Fitting a nanobody to the strands and helix of a phage tail assembly protein

A site built from both strands and helix asks for different kinds of chemistry at once. Exposed strand backbone needs hydrogen-bond partners in the right geometry, hydrophobic side chains need a complementary surface, and the charged groups among them are costly to bury unpaired. That is the problem posed by our target, a phage tail assembly protein from Xanthobacter. The binder is a 114-residue nanobody. Every structure and outcome here is computed, and none has been measured.

Target sequence: MASTTITLDEPVLGHGGEIRTLTVREPKGHEFFEFGEPFSHARNPDGTIYSIEIDGVLKKYVAACVENAGEPELMRLCLADAMAVKDAVLGFFTGARLKNSAKSATS

Starting nanobody: QVQLVESGGGLVQAGGSLRLSCAASGSIIDDLSMGWYRQAPGKQRELVAAIISTSVIGYADSVKGRFTLSRDNAKNTVYLQMNSLKPEDTAVYYCNVLGMDDYWGQGTQVTVSS

Structure prediction before any mutation:
């Protein structure tokens, strides 16, 4: 199971003491089936397209995939650290898409 | 209506370099999660590079270390710098929004001669 370690710019106090790093694991397949896609795209009536992050879904992945911190610690992250956690989760989805595309190309 | 226009393709010898451009109109490139795709004759279209959010970038193993995706928000453009090109990189290259399979531009032809 893949994981990413994030060194916090501003450590936070957890139940067992100060947390200086976060471990974010890759989402599991059953979590994807339950939570769904954390980003999508939308069309305006004039035909323009924009991508959206589905904050409610992304929040579920953050809560499930950060292994060494719970909601109280996550609520106290500084902005830069919160963005790093979000990017780690999104990075796993990018990686999965690339892996799946490579498998289709070899078949 | 979003328009994503690929350019920068051409004929190049193996080992050479090309820089592809994906110019957006009607949408702000910084608001888009995007990918570069390629399709060789008789093959399925494959994703080779992707950017999600403002900074999360990934590459297919076949191009990692050789291709670099970048974004210039002032020009509303995404680039694919392709170095150390090989004949197997010969394909039509497309850019598109990740997950949008119902629209594709004309693409830009990249041909790598040996």
């Amino acid at each position: 199971m893949a994981s990413t370690t994030i060194t916090l710019d501003e450590p936070v106090l957890g139940h067992g003491g100060e947390i200086r790093t976060l471990t974010v694991r890759e989402p599991k397949g059953h979590e994807f089936f339950e939570f769904g896609e954390p980003f999508s795209h939308a069309r305006n009536p004039d035909g323009t397209i924009y991508s959206i992050e589905i904050d409610g879904v992304l929040k579920k992945y953050v809560a499930a995939c950060v292994e060494n911190a719970g909601e109280p610690e996550l609520m106290r992250l500084c902005l830069a650290d919160a963005m790093a956690v979000k990017d780690a989760v999104l990075g796993f989805f990018t990686g999965a898409r690339l892996k799946n595309s490579a498998k289709s190309a070899t078949s | 209506q979003v328009q994503l226009v690929e350019s920068g393709g051409g004929l190049v010898q193996a080992g050479g370099s090309l820089r592809l451009s994906c110019a957006a109109s009607g949408s702000i490139i910084d608001d888009l999660s995007m990918g570069w795709y390629r399709q060789a004759p008789g093959k399925q279209r494959e994703l080779v590079a992707a950017i999600i959010s403002t900074s999360v970038i990934g590459y297919a193993d076949s191009v990692k270390g050789r291709f670099t995706l970048s974004r210039d928000n002032a020009k509303n453009t995404v680039y694919l710098q392709m170095n150390s090109l090989k004949p197997e990189d010969t394909a039509v290259y497309y850019c598109n929004v990740l997950g949008m399979d119902d629209y594709w531009g004309q693409g830009t032809q990249v041909t790598v001669s040996s």

Residues are numbered sequentially along each chain, not by an antibody scheme. In the starting model, the nanobody's CDR1 loop lies against target strand residues Ile49, Tyr50 and Ser51, while CDR3 reaches His41, Arg43 and Ile49. CDR2 meets target Phe39 and the helical residues Asp87, Leu90 and Thr94, and the framework continues along that helical surface. Each design is made from the best one so far, the baseline, and compared with it.

Tyr59→Phe, in CDR2, leaves the ranking about where it was. Either ring only grazes target Leu98, so the tyrosine hydroxyl seems to matter little at this edge of the interface. The starting nanobody remains the baseline.

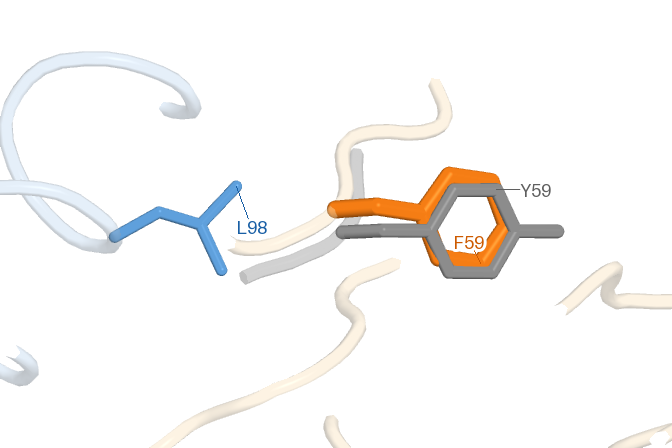
Tyr59→Phe beside target Leu98, with the old side chain in gray, the new one in orange and the target in blue. Here and below, any dashes link polar atoms that lie close in one sampled model; some don't hold up in repeat predictions, and the text doesn't count them.

Leu32→Ile, in CDR1, ranks worse and is dropped. The leucine rests against target Ile49 and Tyr50, whereas the isoleucine design has no reliable predicted placement. The two side chains are isomers and similarly hydrophobic, which suggests that shape matters: isoleucine branches closer to the backbone.

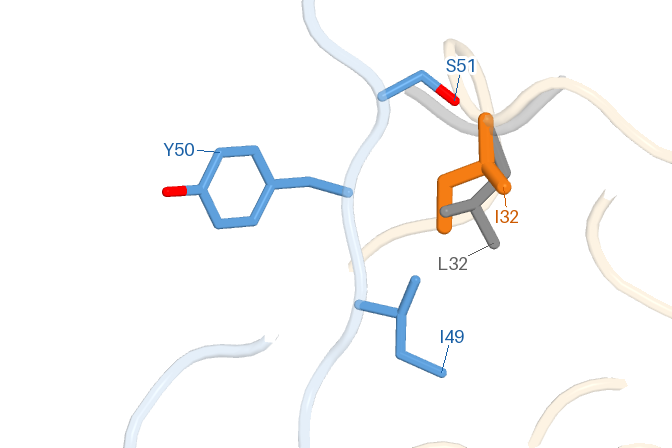
Leu32→Ile with target Ile49, Tyr50 and Ser51.

Ala50→Val, in CDR2, is predicted to strengthen binding and becomes the baseline. Alanine hardly reaches target Thr94, but valine sits against both Thr94 and Leu98 on the helix, and binder Ile52 gains contact with target Phe93. Hydrogen bonds from binder Ser33 to target Ser51 and from binder Ser55 to target Asp87 are lost. Filling the space beside the helix apparently outweighs that cost.

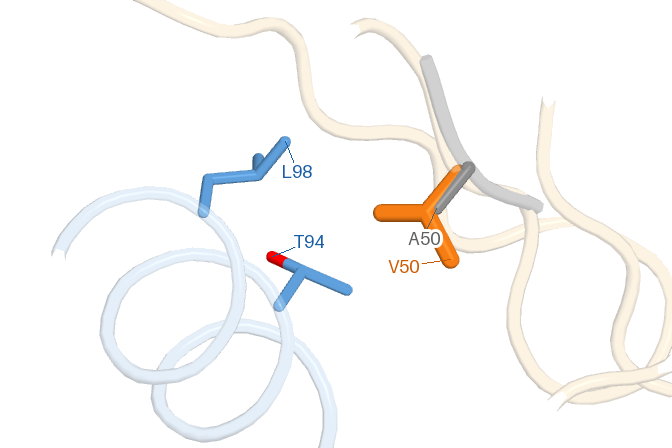
Ala50→Val with target Thr94 and Leu98.

With Ile52→Leu, also in CDR2, the design ranks worse, so isoleucine stays. Leucine still touches target Phe39, Leu90 and Thr94 but loses Phe93. CDR1 gains backbone hydrogen bonds to target Ser51, while both CDR1 and CDR3 give up some packing. The altered branching may fit less well where strand meets helix.

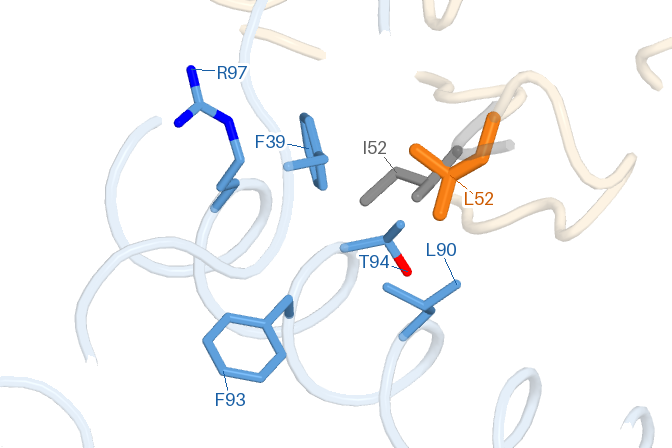
Ile52→Leu among target Phe39, Leu90, Phe93, Thr94 and Arg97.

Leu98→Ser, in the binder's CDR3, is expected to hurt badly. The leucine lies against target Phe39 and Arg97, and its backbone hydrogen-bonds to target His41. With serine, the model cannot place the nanobody confidently. A small polar group probably cannot cover the aromatic ring and the arginine's hydrocarbon stem as leucine does, and the mutation is discarded.

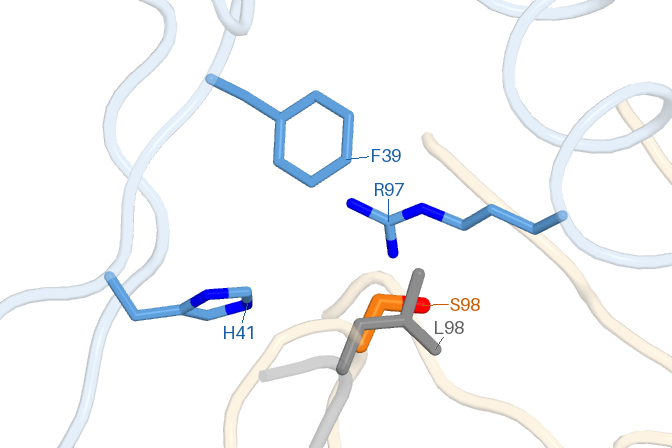
Binder Leu98→Ser with target Phe39, His41 and Arg97.

Ser33→Ala, in CDR1, ranks better and joins Val50 in the baseline. Contact with target Phe39 persists, and the backbone at this position regains its hydrogen bond to target Ser51. Binder Asp31 now pairs backbone to backbone with that same serine, although some CDR1 packing is lost. A side chain less polar than serine may suit the phenylalanine and help the loop settle along the strand.

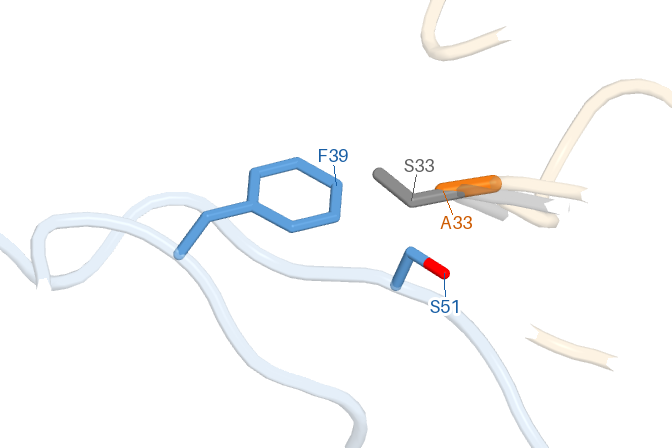
Ser33→Ala with target Phe39 and Ser51.

Reversing a CDR1 charge with Asp31→Arg is predicted to weaken binding. Arginine keeps both the contact with target Tyr50 and the backbone pairing with Ser51, so its own contacts do not explain the result. The losses are elsewhere: binder Leu32 leaves target Ile49, and binder Glu46 leaves target Ala102. Aspartate is retained.

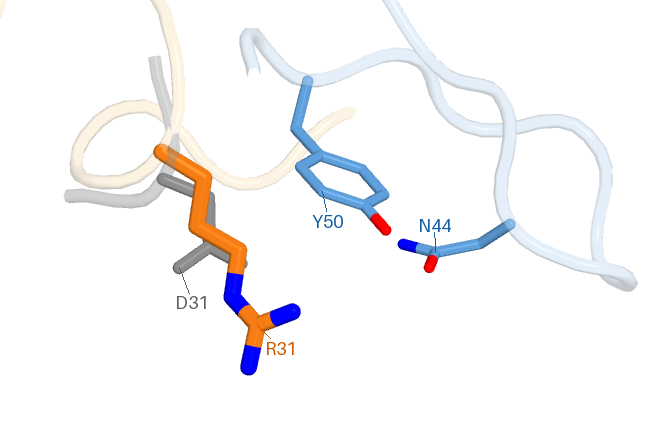
Asp31→Arg with target Asn44 and Tyr50.

Leu32→Asp ranks far worse than the baseline. Leucine's packing against target Ile49 and Tyr50 gives way to a complex too uncertain to interpret. A likely reason is that a carboxylate pays heavily to shed water beside these side chains, neither of which offers an opposite charge.

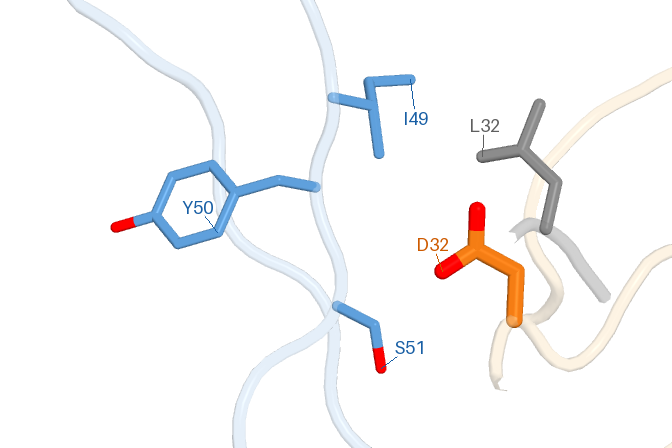
Leu32→Asp with target Ile49, Tyr50 and Ser51.

Asp31→Leu is expected to hurt and is not kept. Where aspartate touches target Tyr50 and pairs with the Ser51 backbone, leucine only brushes Ser51. Some new packing appears, including binder Ile29 against target Tyr50, but binder Val2, Ser27 and Leu32 all lose their hold on target Ile49. Taken with the arginine result, this suggests that aspartate helps position the surrounding loop.

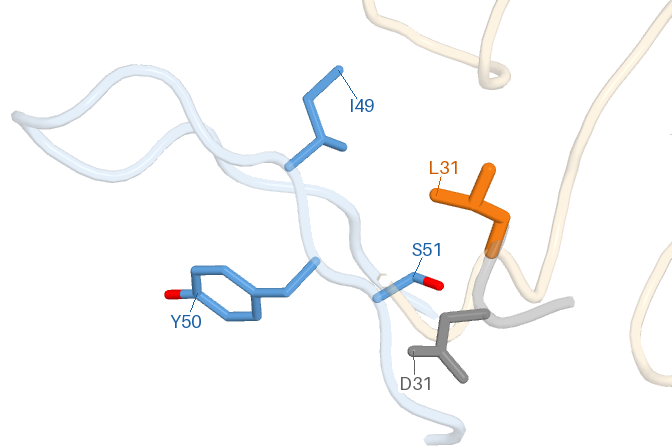
Asp31→Leu with target Ile49, Tyr50 and Ser51.

In CDR3, Asp102→Glu is predicted to strengthen binding and is carried forward. The aspartate forms a salt bridge with target Arg43 in the starting model, but in the baseline it scarcely reaches that residue. Glutamate restores the bridge, plausibly because it carries the same charge one methylene farther out. Binder Tyr103 also gains a hydrogen bond to Arg43. Target His41 picks up a hydrogen bond from the binder's Leu98 backbone and packing from binder Met100, which leaves target Ile49.

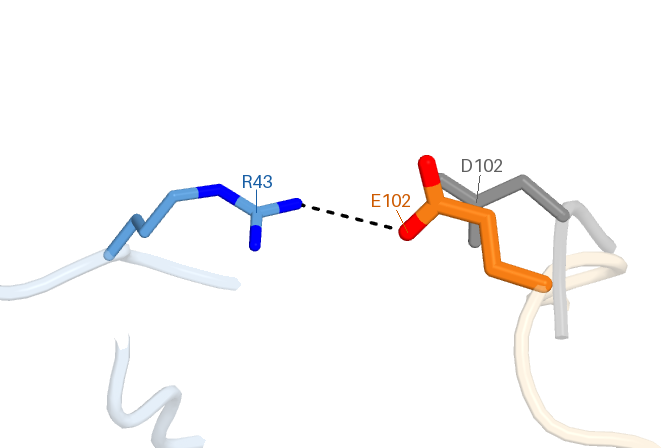
Asp102→Glu with target Arg43.

Val50→Tyr ranks far worse, and valine stays. In place of valine's contacts with target Thr94 and Leu98, there is no dependable arrangement of the complex. The space against the helix seems large enough to reward a step up from alanine but too small for an aromatic ring.

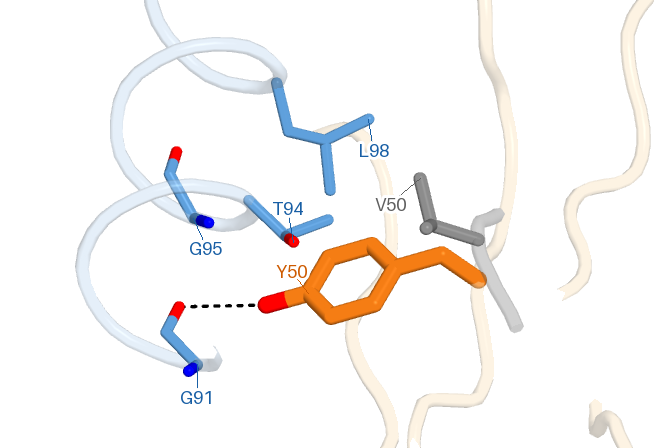
Val50→Tyr with target Gly91, Thr94, Gly95 and Leu98.

The CDR1 mutation Gly26→Asp ranks worse. Glycine only skims target Thr48, and aspartate finds no stable partner. Binder Val2 and Ser27 lose target Ile49, and binder Asp31 loses target Tyr50. Glycine allows backbone angles that other residues disfavor, so its role here may be to shape the loop.

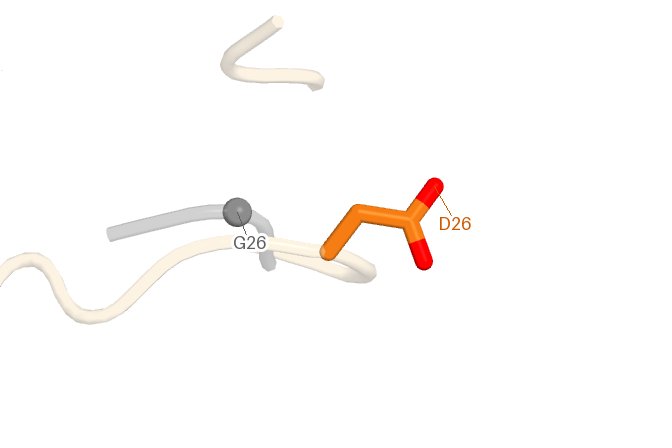
Gly26→Asp, with no target residue near enough to be drawn.

Ile52→Trp is predicted to weaken binding greatly. In the current baseline, the isoleucine fits against target Phe39 and Thr94, while the tryptophan design cannot be positioned with confidence. The indole is probably too bulky, and since leucine also falls short, the position appears sensitive to shape as well as size.

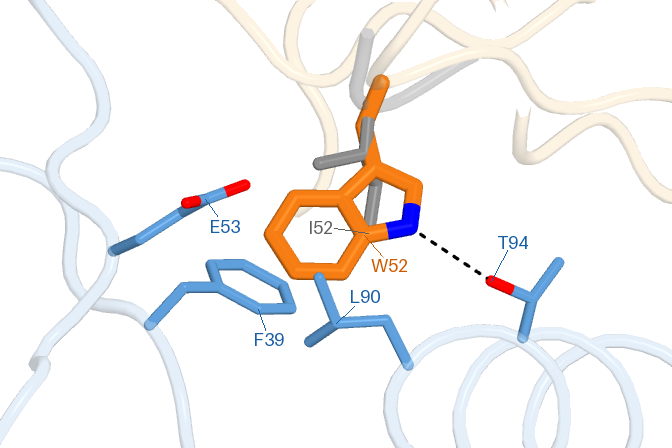
Ile52→Trp with target Phe39, Glu53, Leu90 and Thr94.

A large drop in rank follows Tyr103→Gln in CDR3. Tyrosine hydrogen-bonds to target Arg43 and leans on Ile49, but glutamine makes no lasting contact. The binder's Glu102 salt bridge goes too, as do the contacts of binder Leu98 with target His41 and Arg97. The ring may brace this part of the loop in a way that a flexible amide cannot.

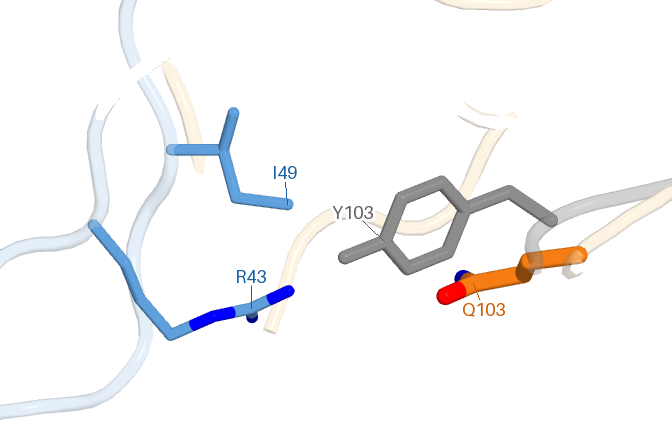
Tyr103→Gln with target Arg43 and Ile49.

Gly99→Ala adds a methyl group to CDR3 and is expected to hurt severely. Glycine makes only glancing contact with target Arg97, and alanine with His41, which explains little. Farther away, binder Leu32, Glu46 and Val97 lose target Tyr50, Ala102 and Ile49, respectively. Such scattered losses suggest a change in loop shape that shifts how the whole nanobody sits.

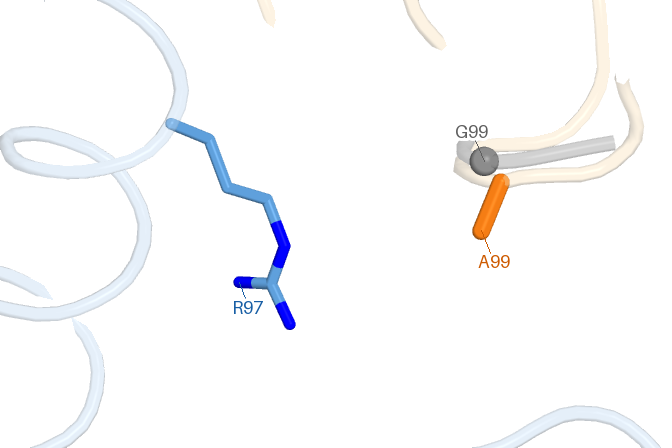
Gly99→Ala with target Arg97.

Ser27→Ile, in CDR1, ranks far worse. The serine hydrogen-bonds to the backbone of target Ile49. Isoleucine can pack against that residue, but it has no hydroxyl to make the bond, and binder Val2, Asp31 and Glu46 lose packing as well. Hydrophobic contact seems a poor substitute for this polar anchor.

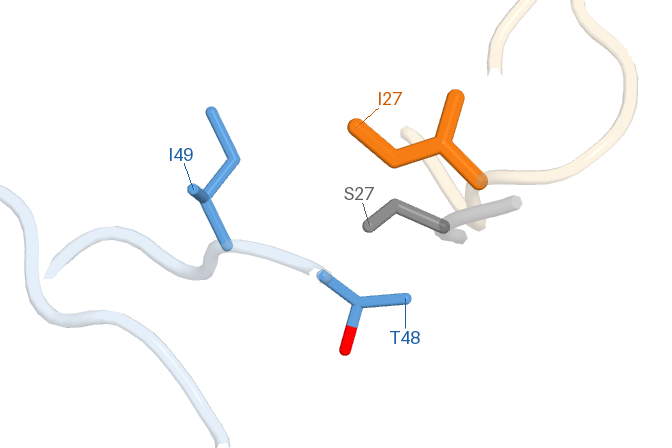
Ser27→Ile with target Thr48 and Ile49.

For Leu32→Asn, the prediction is much weaker binding. Asparagine keeps the contact with target Tyr50 and hydrogen-bonds to the backbones of Ile49 and Ser51 and to the Ser51 side chain. Yet leucine's packing against Ile49 is gone, along with the contacts of binder Val2 and Ser27 to that residue and the binder's Glu102 salt bridge. New hydrogen bonds largely replace ones already made with water, and here they apparently do not repay what is lost.

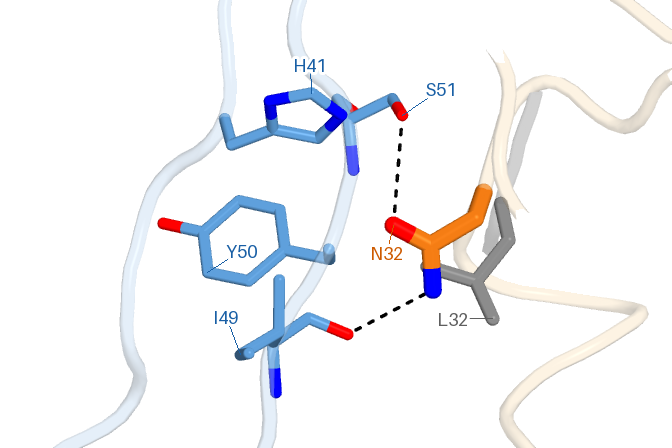
Leu32→Asn with target His41, Ile49, Tyr50 and Ser51.

Ala33→Tyr ranks about level with the baseline, so alanine stays. Tyrosine preserves the contact with target Phe39 and the backbone hydrogen bond to Ser51, and it adds packing against that serine. Gains elsewhere, such as binder Ile52 against target Leu90, come with losses, including the bond from binder Leu98 to target His41. There is evidently room for a ring, so alanine's advantage over serine is unlikely to come from small size.

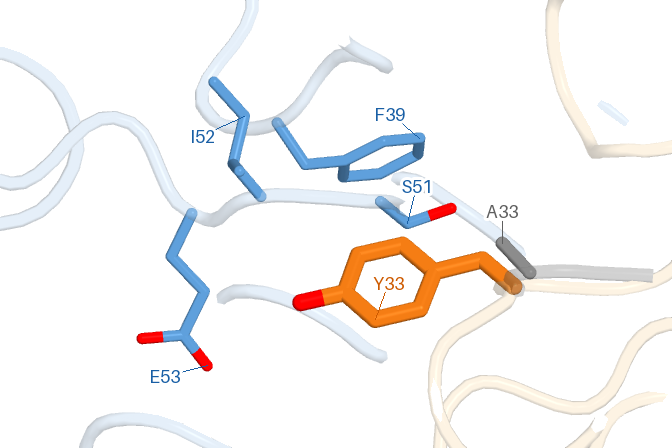
Ala33→Tyr with the target's Phe39, Ser51, Ile52 and Glu53.

The best design overall is Ser33→Ala/Ala50→Val/Asp102→Glu. It ranks far better than the starting nanobody, and its interface is predicted with moderate confidence.

Final nanobody: QVQLVESGGGLVQAGGSLRLSCAASGSIIDDLAMGWYRQAPGKQRELVAVIISTSVIGYADSVKGRFTLSRDNAKNTVYLQMNSLKPEDTAVYYCNVLGMDEYWGQGTQVTVSS

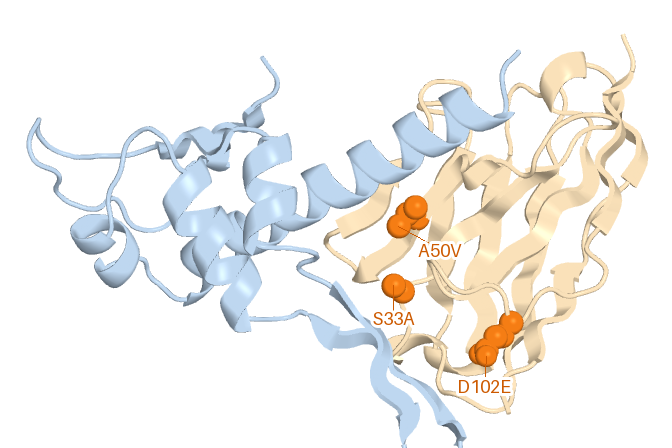
The final complex, with the target in pale blue, the binder in pale orange and the side chains of Ser33→Ala/Ala50→Val/Asp102→Glu as orange spheres.

Along the target strand from Ile49 to Ser51, the predictions favor a binder that combines hydrogen bonds to the backbone with closely fitted packing. In CDR1, that means the hydroxyl of Ser27, aspartate at 31 and the particular hydrophobic shape of Leu32. Binder position 33, beside target Phe39, is more forgiving, with alanine preferred to serine and tyrosine doing about as well as alanine.

Toward the helix and target Phe39, they favor medium-sized aliphatic side chains: the binder's Val50, Ile52 and Leu98. Target Arg43 is best met by binder Glu102, an acid long enough to reach it, with Tyr103 alongside. The changes to avoid in the binder are large aromatics at 50 and 52, small polar replacements for Leu32 or Leu98, loss of the Ser27 or Tyr103 anchors, and side chains in place of Gly26 or Gly99, which appear to matter despite hardly meeting the target.